This site asks a binder to cover a surface that offers few large side chains to grip. Its helices are rich in alanine and leucine, a neighbouring loop carries a tryptophan and a proline, and several aspartates lie close by, so nonpolar and charged groups must be accommodated side by side. The target is 2-amino-4-hydroxy-6-hydroxymethyldihydropteridine pyrophosphokinase, a folate biosynthesis enzyme, from Burkholderiales.

Target sequence: MNKLPAAASINATGSFDLPAIAWIGLGANLGDARQTLSDAACAIDAWPHSRIEAASALYRSTPIDADGPDYTNAVIRISTALDPLQLLHALQALELAAGRLRPYRNAPRSLDLDVLCYEAAGQAVALDTPELSLPHPRMHERAFVLRPMHSIDPAKVPPEQLQATQAQFLEPLPSNEQWRWLPVGA

The starting minibinder has 64 residues: MTEAERRFVENLRAFLASAIRKGRKERAMALIRSNLDIAARFGYIAQSVYDATLEELEEKARRN

Each design makes one or more swaps in the template, meaning the best design so far, and is ranked against it. All structures and effects on binding are computed rather than measured, and may be mistaken.

## Design 1: serine 34

S34→L, in the binder's second helix, scores far below the template. The serine hydrogen-bonds to the backbone of target A93, and with leucine there is no reliable prediction of how the binder sits. Leucine removes the hydroxyl and adds bulk close to the target helix, and either change could be responsible.

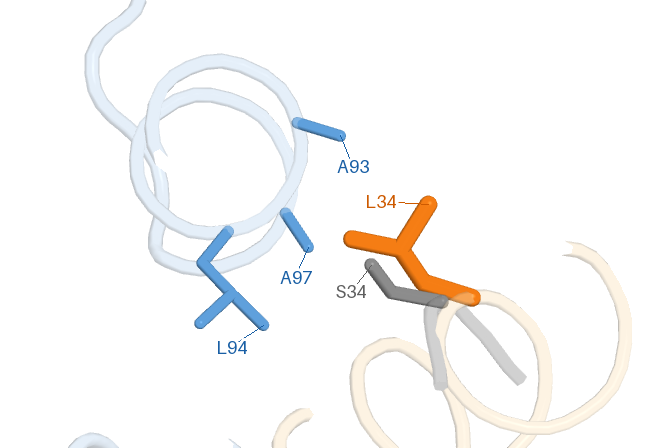
S34→L beside target A93, L94 and A97, with the old side chain gray, the new one orange and target residues blue. Throughout, dashed lines are the polar contacts of just the one model drawn; the text counts only contacts that most of the models share.

## Design 2: three aromatics

R7→W + A39→W + R41→Y also scores far below the template. Of the original binder residues, R7 in the first helix has no steady partner, while in the second helix A39 rests on target P48 and R41 grazes target H89. The variant has no dependable placement. Three large rings may be hard to accommodate, but the blame cannot be assigned to any one.

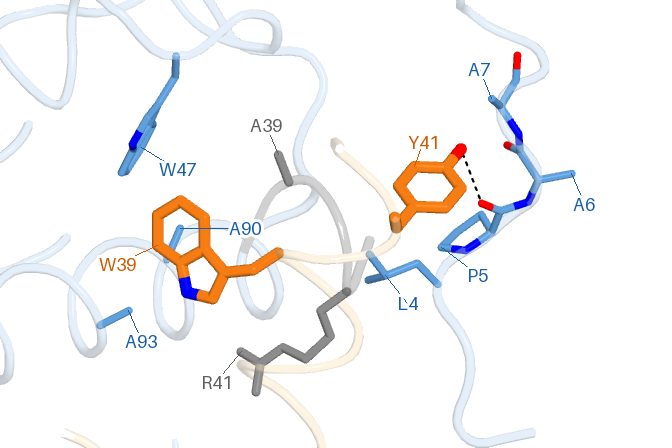
R41→Y and A39→W, with target residues including W47, A90 and A93.

## Design 3: an acid at 35

With N35→E, the design scores far below the template. This second-helix asparagine hydrogen-bonds to the backbone of target A43 and to target W47, which it also lies against. Glutamate is longer, charged and unable to donate a hydrogen bond, which may explain why the predicted complex becomes uncertain.

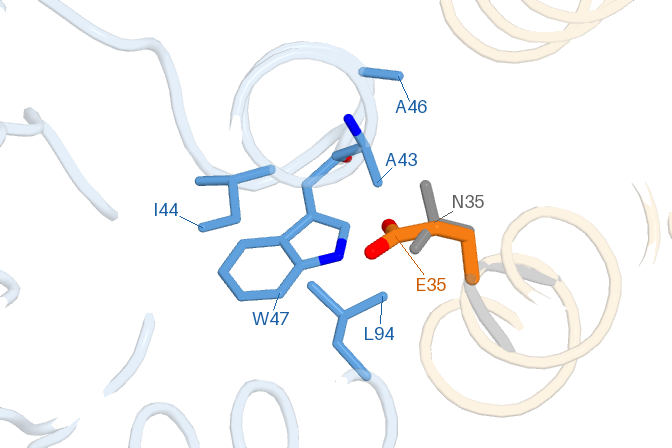
N35→E overlaid on the template's pose, near target A43, A46 and W47.

## Design 4: a branched chain at 11

N11→I, in the first helix, lands far below the template. The asparagine sits against target A46, so a nonpolar replacement might seem suitable, yet no convincing arrangement emerges. Isoleucine's branching near the backbone may fit poorly, or the position may need a polar tip.

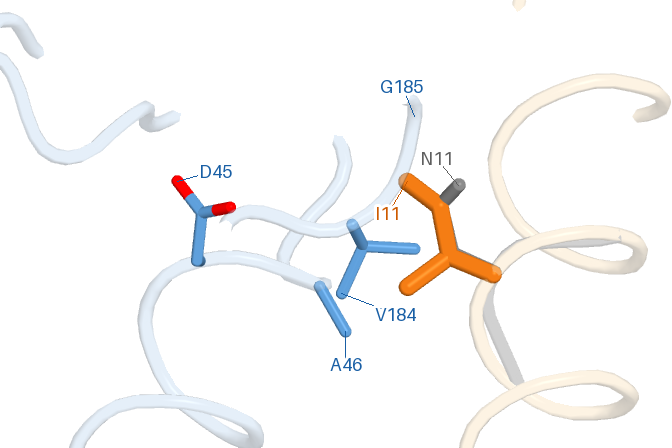
N11→I overlaid on the template's pose, near target D45 and A46.

## Design 5: a ring at 35

N35→Y scores far below the template, and its placement is unclear. Tyrosine can form hydrogen bonds, but its hydroxyl lies much farther out than asparagine's amide. It probably cannot reproduce the short links to target A43 and W47.

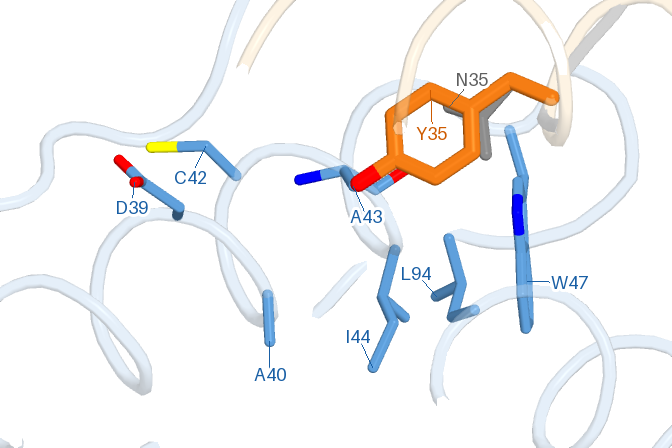
N35→Y overlaid on the template's pose, among target A43, W47 and L94.

## Design 6: a charge at 31

The second-helix swap L31→R puts the design far below the template. Leucine lies against target D39 and A43. Arginine could in principle pair with that aspartate, but the variant finds no clear docking position. A compact nonpolar side chain seems to suit this spot better than a long charged one.

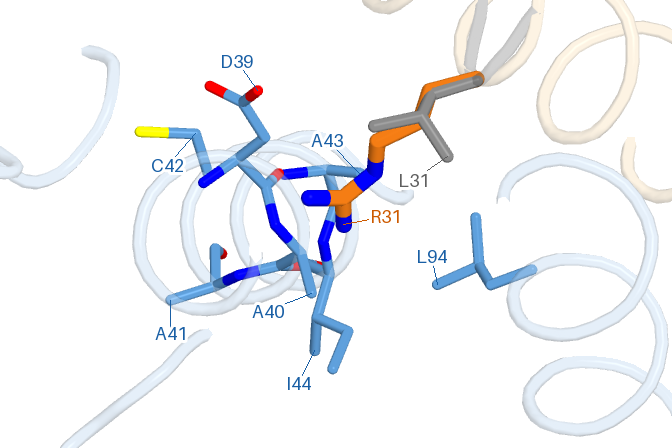
L31→R overlaid on the template's pose, near target D39, A43 and L94.

## Design 7: positions 24, 31 and 44

Together, R24→A + L31→Q + Y44→M score far below the template. Binder R24, in the second helix, touches target Q35, and L31 meets target D39 and A43. Binder Y44, in a loop, spreads across target A8, F16, P48 and H49. Three separate patches change at once and the resulting complex is uncertain, so their effects cannot be separated here.

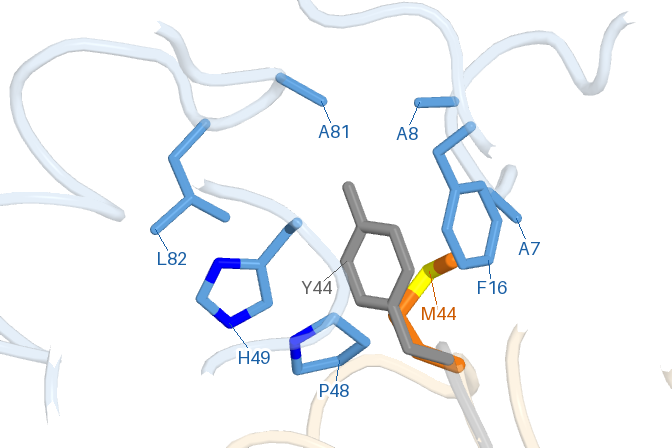
Y44→M overlaid on the template's pose, near target A8, F16, P48 and H49.

## Design 8: an amide at 31

L31→Q alone scores far below the template, so this swap is enough to cause a large drop. Glutamine is close to leucine in size, but would bring a polar amide against target D39 and A43. As with arginine, the binder cannot be placed reliably, which suggests that nonpolar character matters here.

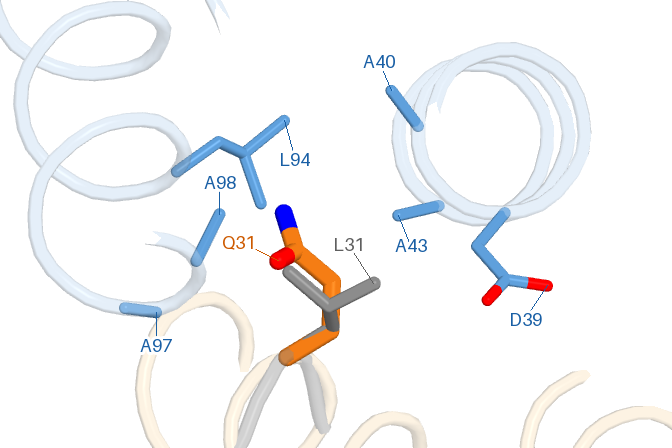
L31→Q overlaid on the template's pose, near target D39, A43 and L94.

## Design 9: the loop tyrosine

Y44→N falls far below the template. Tyrosine offers a broad face to target A8, F16, P48 and H49, and aromatic rings generally pair well with proline and with other rings. Small, polar asparagine probably cannot cover that surface, although the variant's structure is too uncertain to show this.

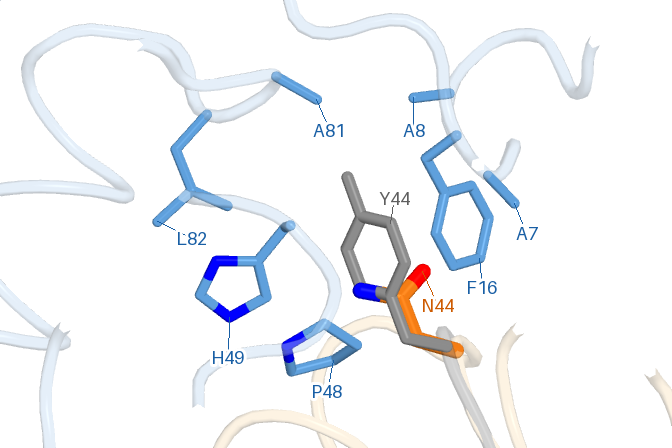
Y44→N overlaid on the template's pose, near target F16, P48 and H49.

## Design 10: arginine 24

The design carrying R24→Q scores far below the template. Arginine's only steady contact here is with target Q35, which hardly explains so large a drop or the loss of a well-defined complex. Its positive charge may matter, since target D39 is nearby.

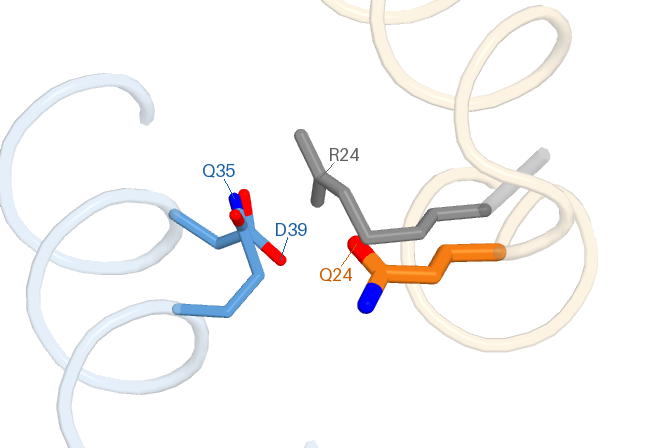
R24→Q beside target Q35 and D39.

## Design 11: a charge at 11

N11→K scores far above the template. Lysine keeps asparagine's contact with target A46 and adds a hydrogen bond to the backbone of target D45. Elsewhere, binder R27 gains a salt bridge with target D39, while binder F8 loses contact with target W47.

Lysine's flexible carbon chain can lie along an alanine while its amine reaches a polar partner, which may be why it outperforms both asparagine and isoleucine. This design becomes the template.

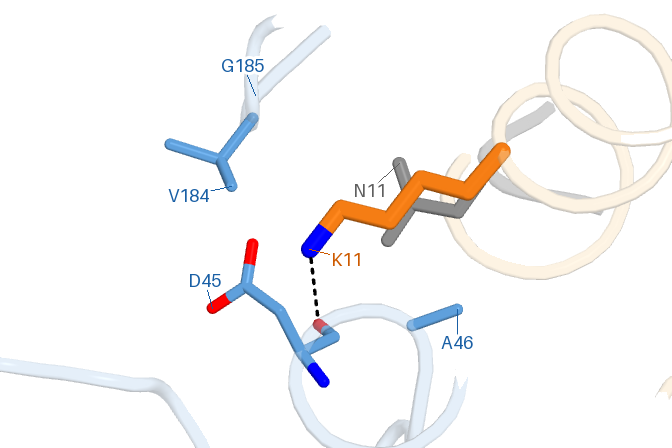
N11→K beside target D45 and A46.

## Design 12: a charge at 34

S34→K comes in far below the new template. In that template the serine only brushes target A93, L94 and A97, and with lysine the predicted complex is unreliable. Since leucine also fared badly, the light contact may mark a narrow gap with little room for a longer side chain.

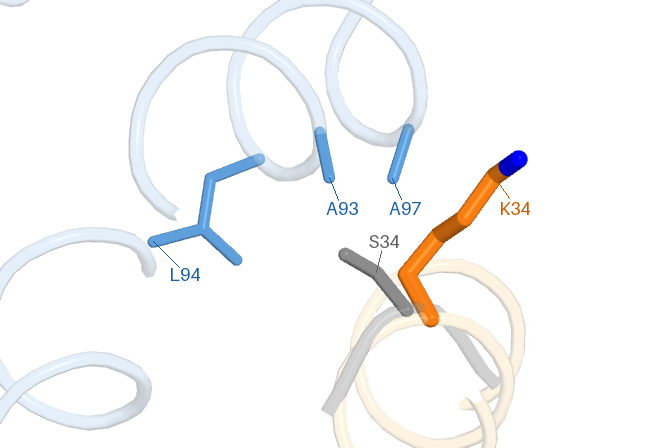
S34→K facing target A93, L94 and A97.

## Design 13: positions 11, 24 and 30

K11→N + R24→L + A30→R scores far below the template. The first swap removes the lysine that bonds to target D45. The second removes an arginine that now forms a salt bridge with target D39, and the third puts a long charged chain where a second-helix alanine meets target A97 and L101.

No trustworthy pose results. Asparagine at 11 has already ranked far below lysine, so this design says little about the other two swaps.

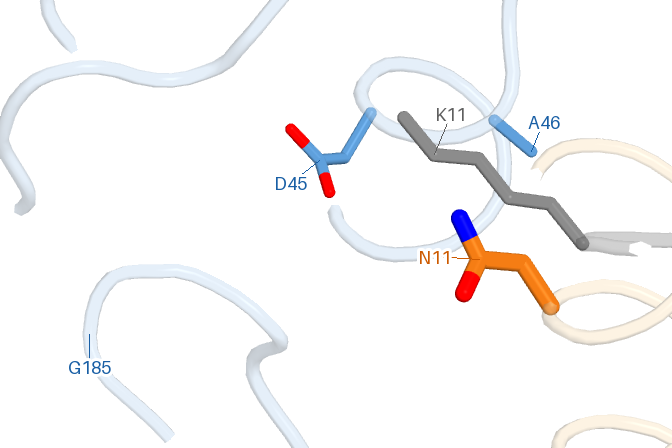
K11→N beside target D45, A46 and G185.

## Design 14: positions 10, 27 and 34

E10→R + R27→A + S34→A scores above the template. Position 10, in the first helix, has no steady target contact before or after. Alanine at 27 gives up a salt bridge with target D39 and contact with target L101, while alanine at 34 skims target A93, L94 and A97 much as serine does. Binder K11 gains a salt bridge with target D45.

The contacts do not fully explain the gain, and no single swap can take the credit. All three carry forward into the template.

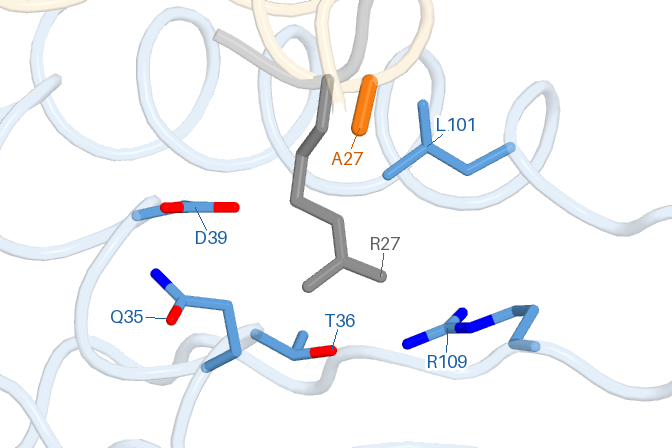
R27→A, with target residues including D39 and L101.

## Design 15: threonine at 27

A27→T scores about level with the template. Threonine reaches target L101 where alanine has no steady partner, and binder E3 picks up a contact with target G14. These additions apparently contribute little, and the template keeps A27.

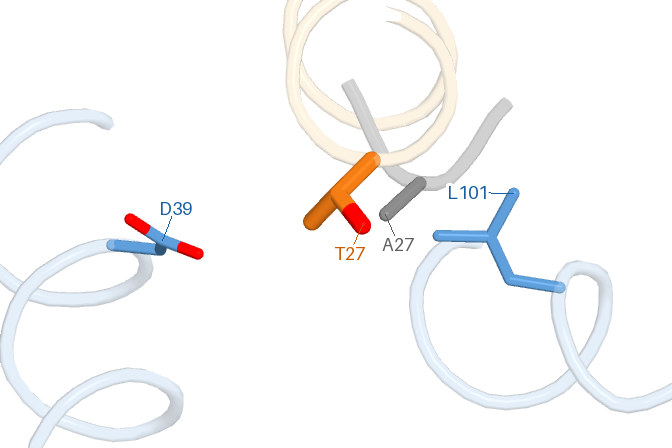
A27→T near target D39 and L101.

## Design 16: a ring at 39

With A39→F, the design scores above the template. Alanine touches only target P48, whereas phenylalanine lies against target W47, P48, L82 and A90. The ring plausibly fills a nonpolar hollow that a methyl group leaves open. The earlier tryptophan here may have been too large, or its companion swaps may have caused that drop.

Other contacts shift too. Binder A4 meets target H49, binder R7 hydrogen-bonds to the backbone of target S50, and binder L31 regains contact with target A43. Binder N35 and I38 lose their packing against target A43 and A93, respectively. The swap is kept.

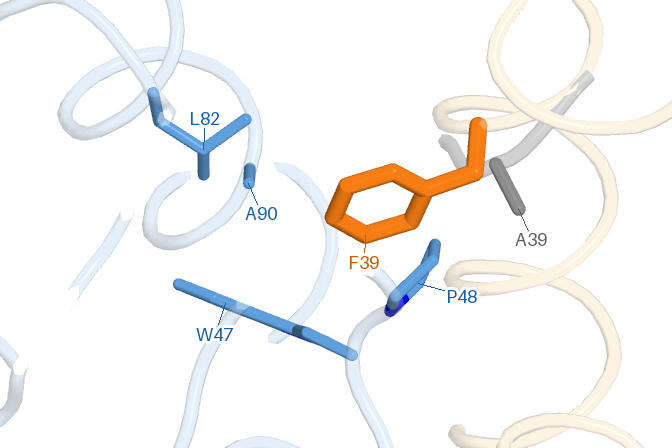
A39→F among target W47, P48, L82 and A90.

## The top-ranked design

Design 16 is the best of the series and scores far above the start. It carries E10→R + N11→K + R27→A + S34→A + A39→F, and its interface is predicted with confidence.

Its sequence: MTEAERRFVRKLRAFLASAIRKGRKEAAMALIRANLDIFARFGYIAQSVYDATLEELEEKARRN

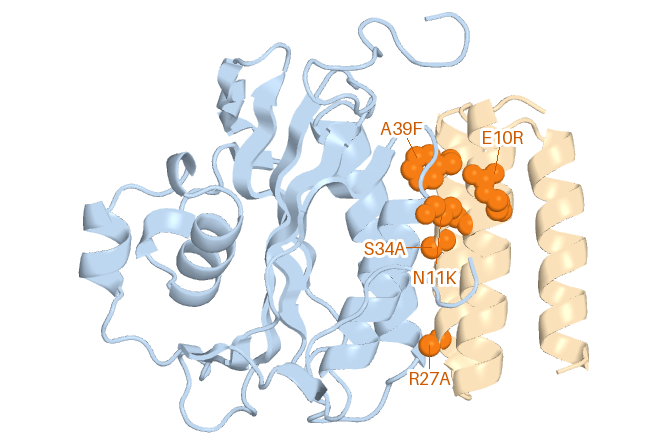
The whole final complex, with the target pale blue, the binder pale orange and side chains that differ from the start shown as orange spheres.

## What this target wants

The predictions favor a nonpolar core with side chains sized to their surroundings. On the binder's second helix, that means leucine at 31 against target A43 and L94, and phenylalanine at 39 against the patch around target W47 and P48. Position 34 is best kept small, as serine or alanine, and tyrosine is preferred at 44, beside target H49. Binder F8, F15, A30, I38 and F42 extend the modelled packing, though none is tested alone.

Polar groups are favored at particular spots. Binder N35 supplies a short amide for target W47 and the backbone of target A43. Long, positive side chains face the target's acids: in the final model, binder K11 and R7 pair with target D45, and binder R24 pairs with target D32 and D39. Single swaps support K11 and R24, whereas the salt bridge from binder position 27 appears dispensable.

For predicted binding, avoid long side chains at 34, polar or charged ones at 31, an acid or a ring at 35, isoleucine at 11, a small amide at 44 and loss of the positive charge at 24.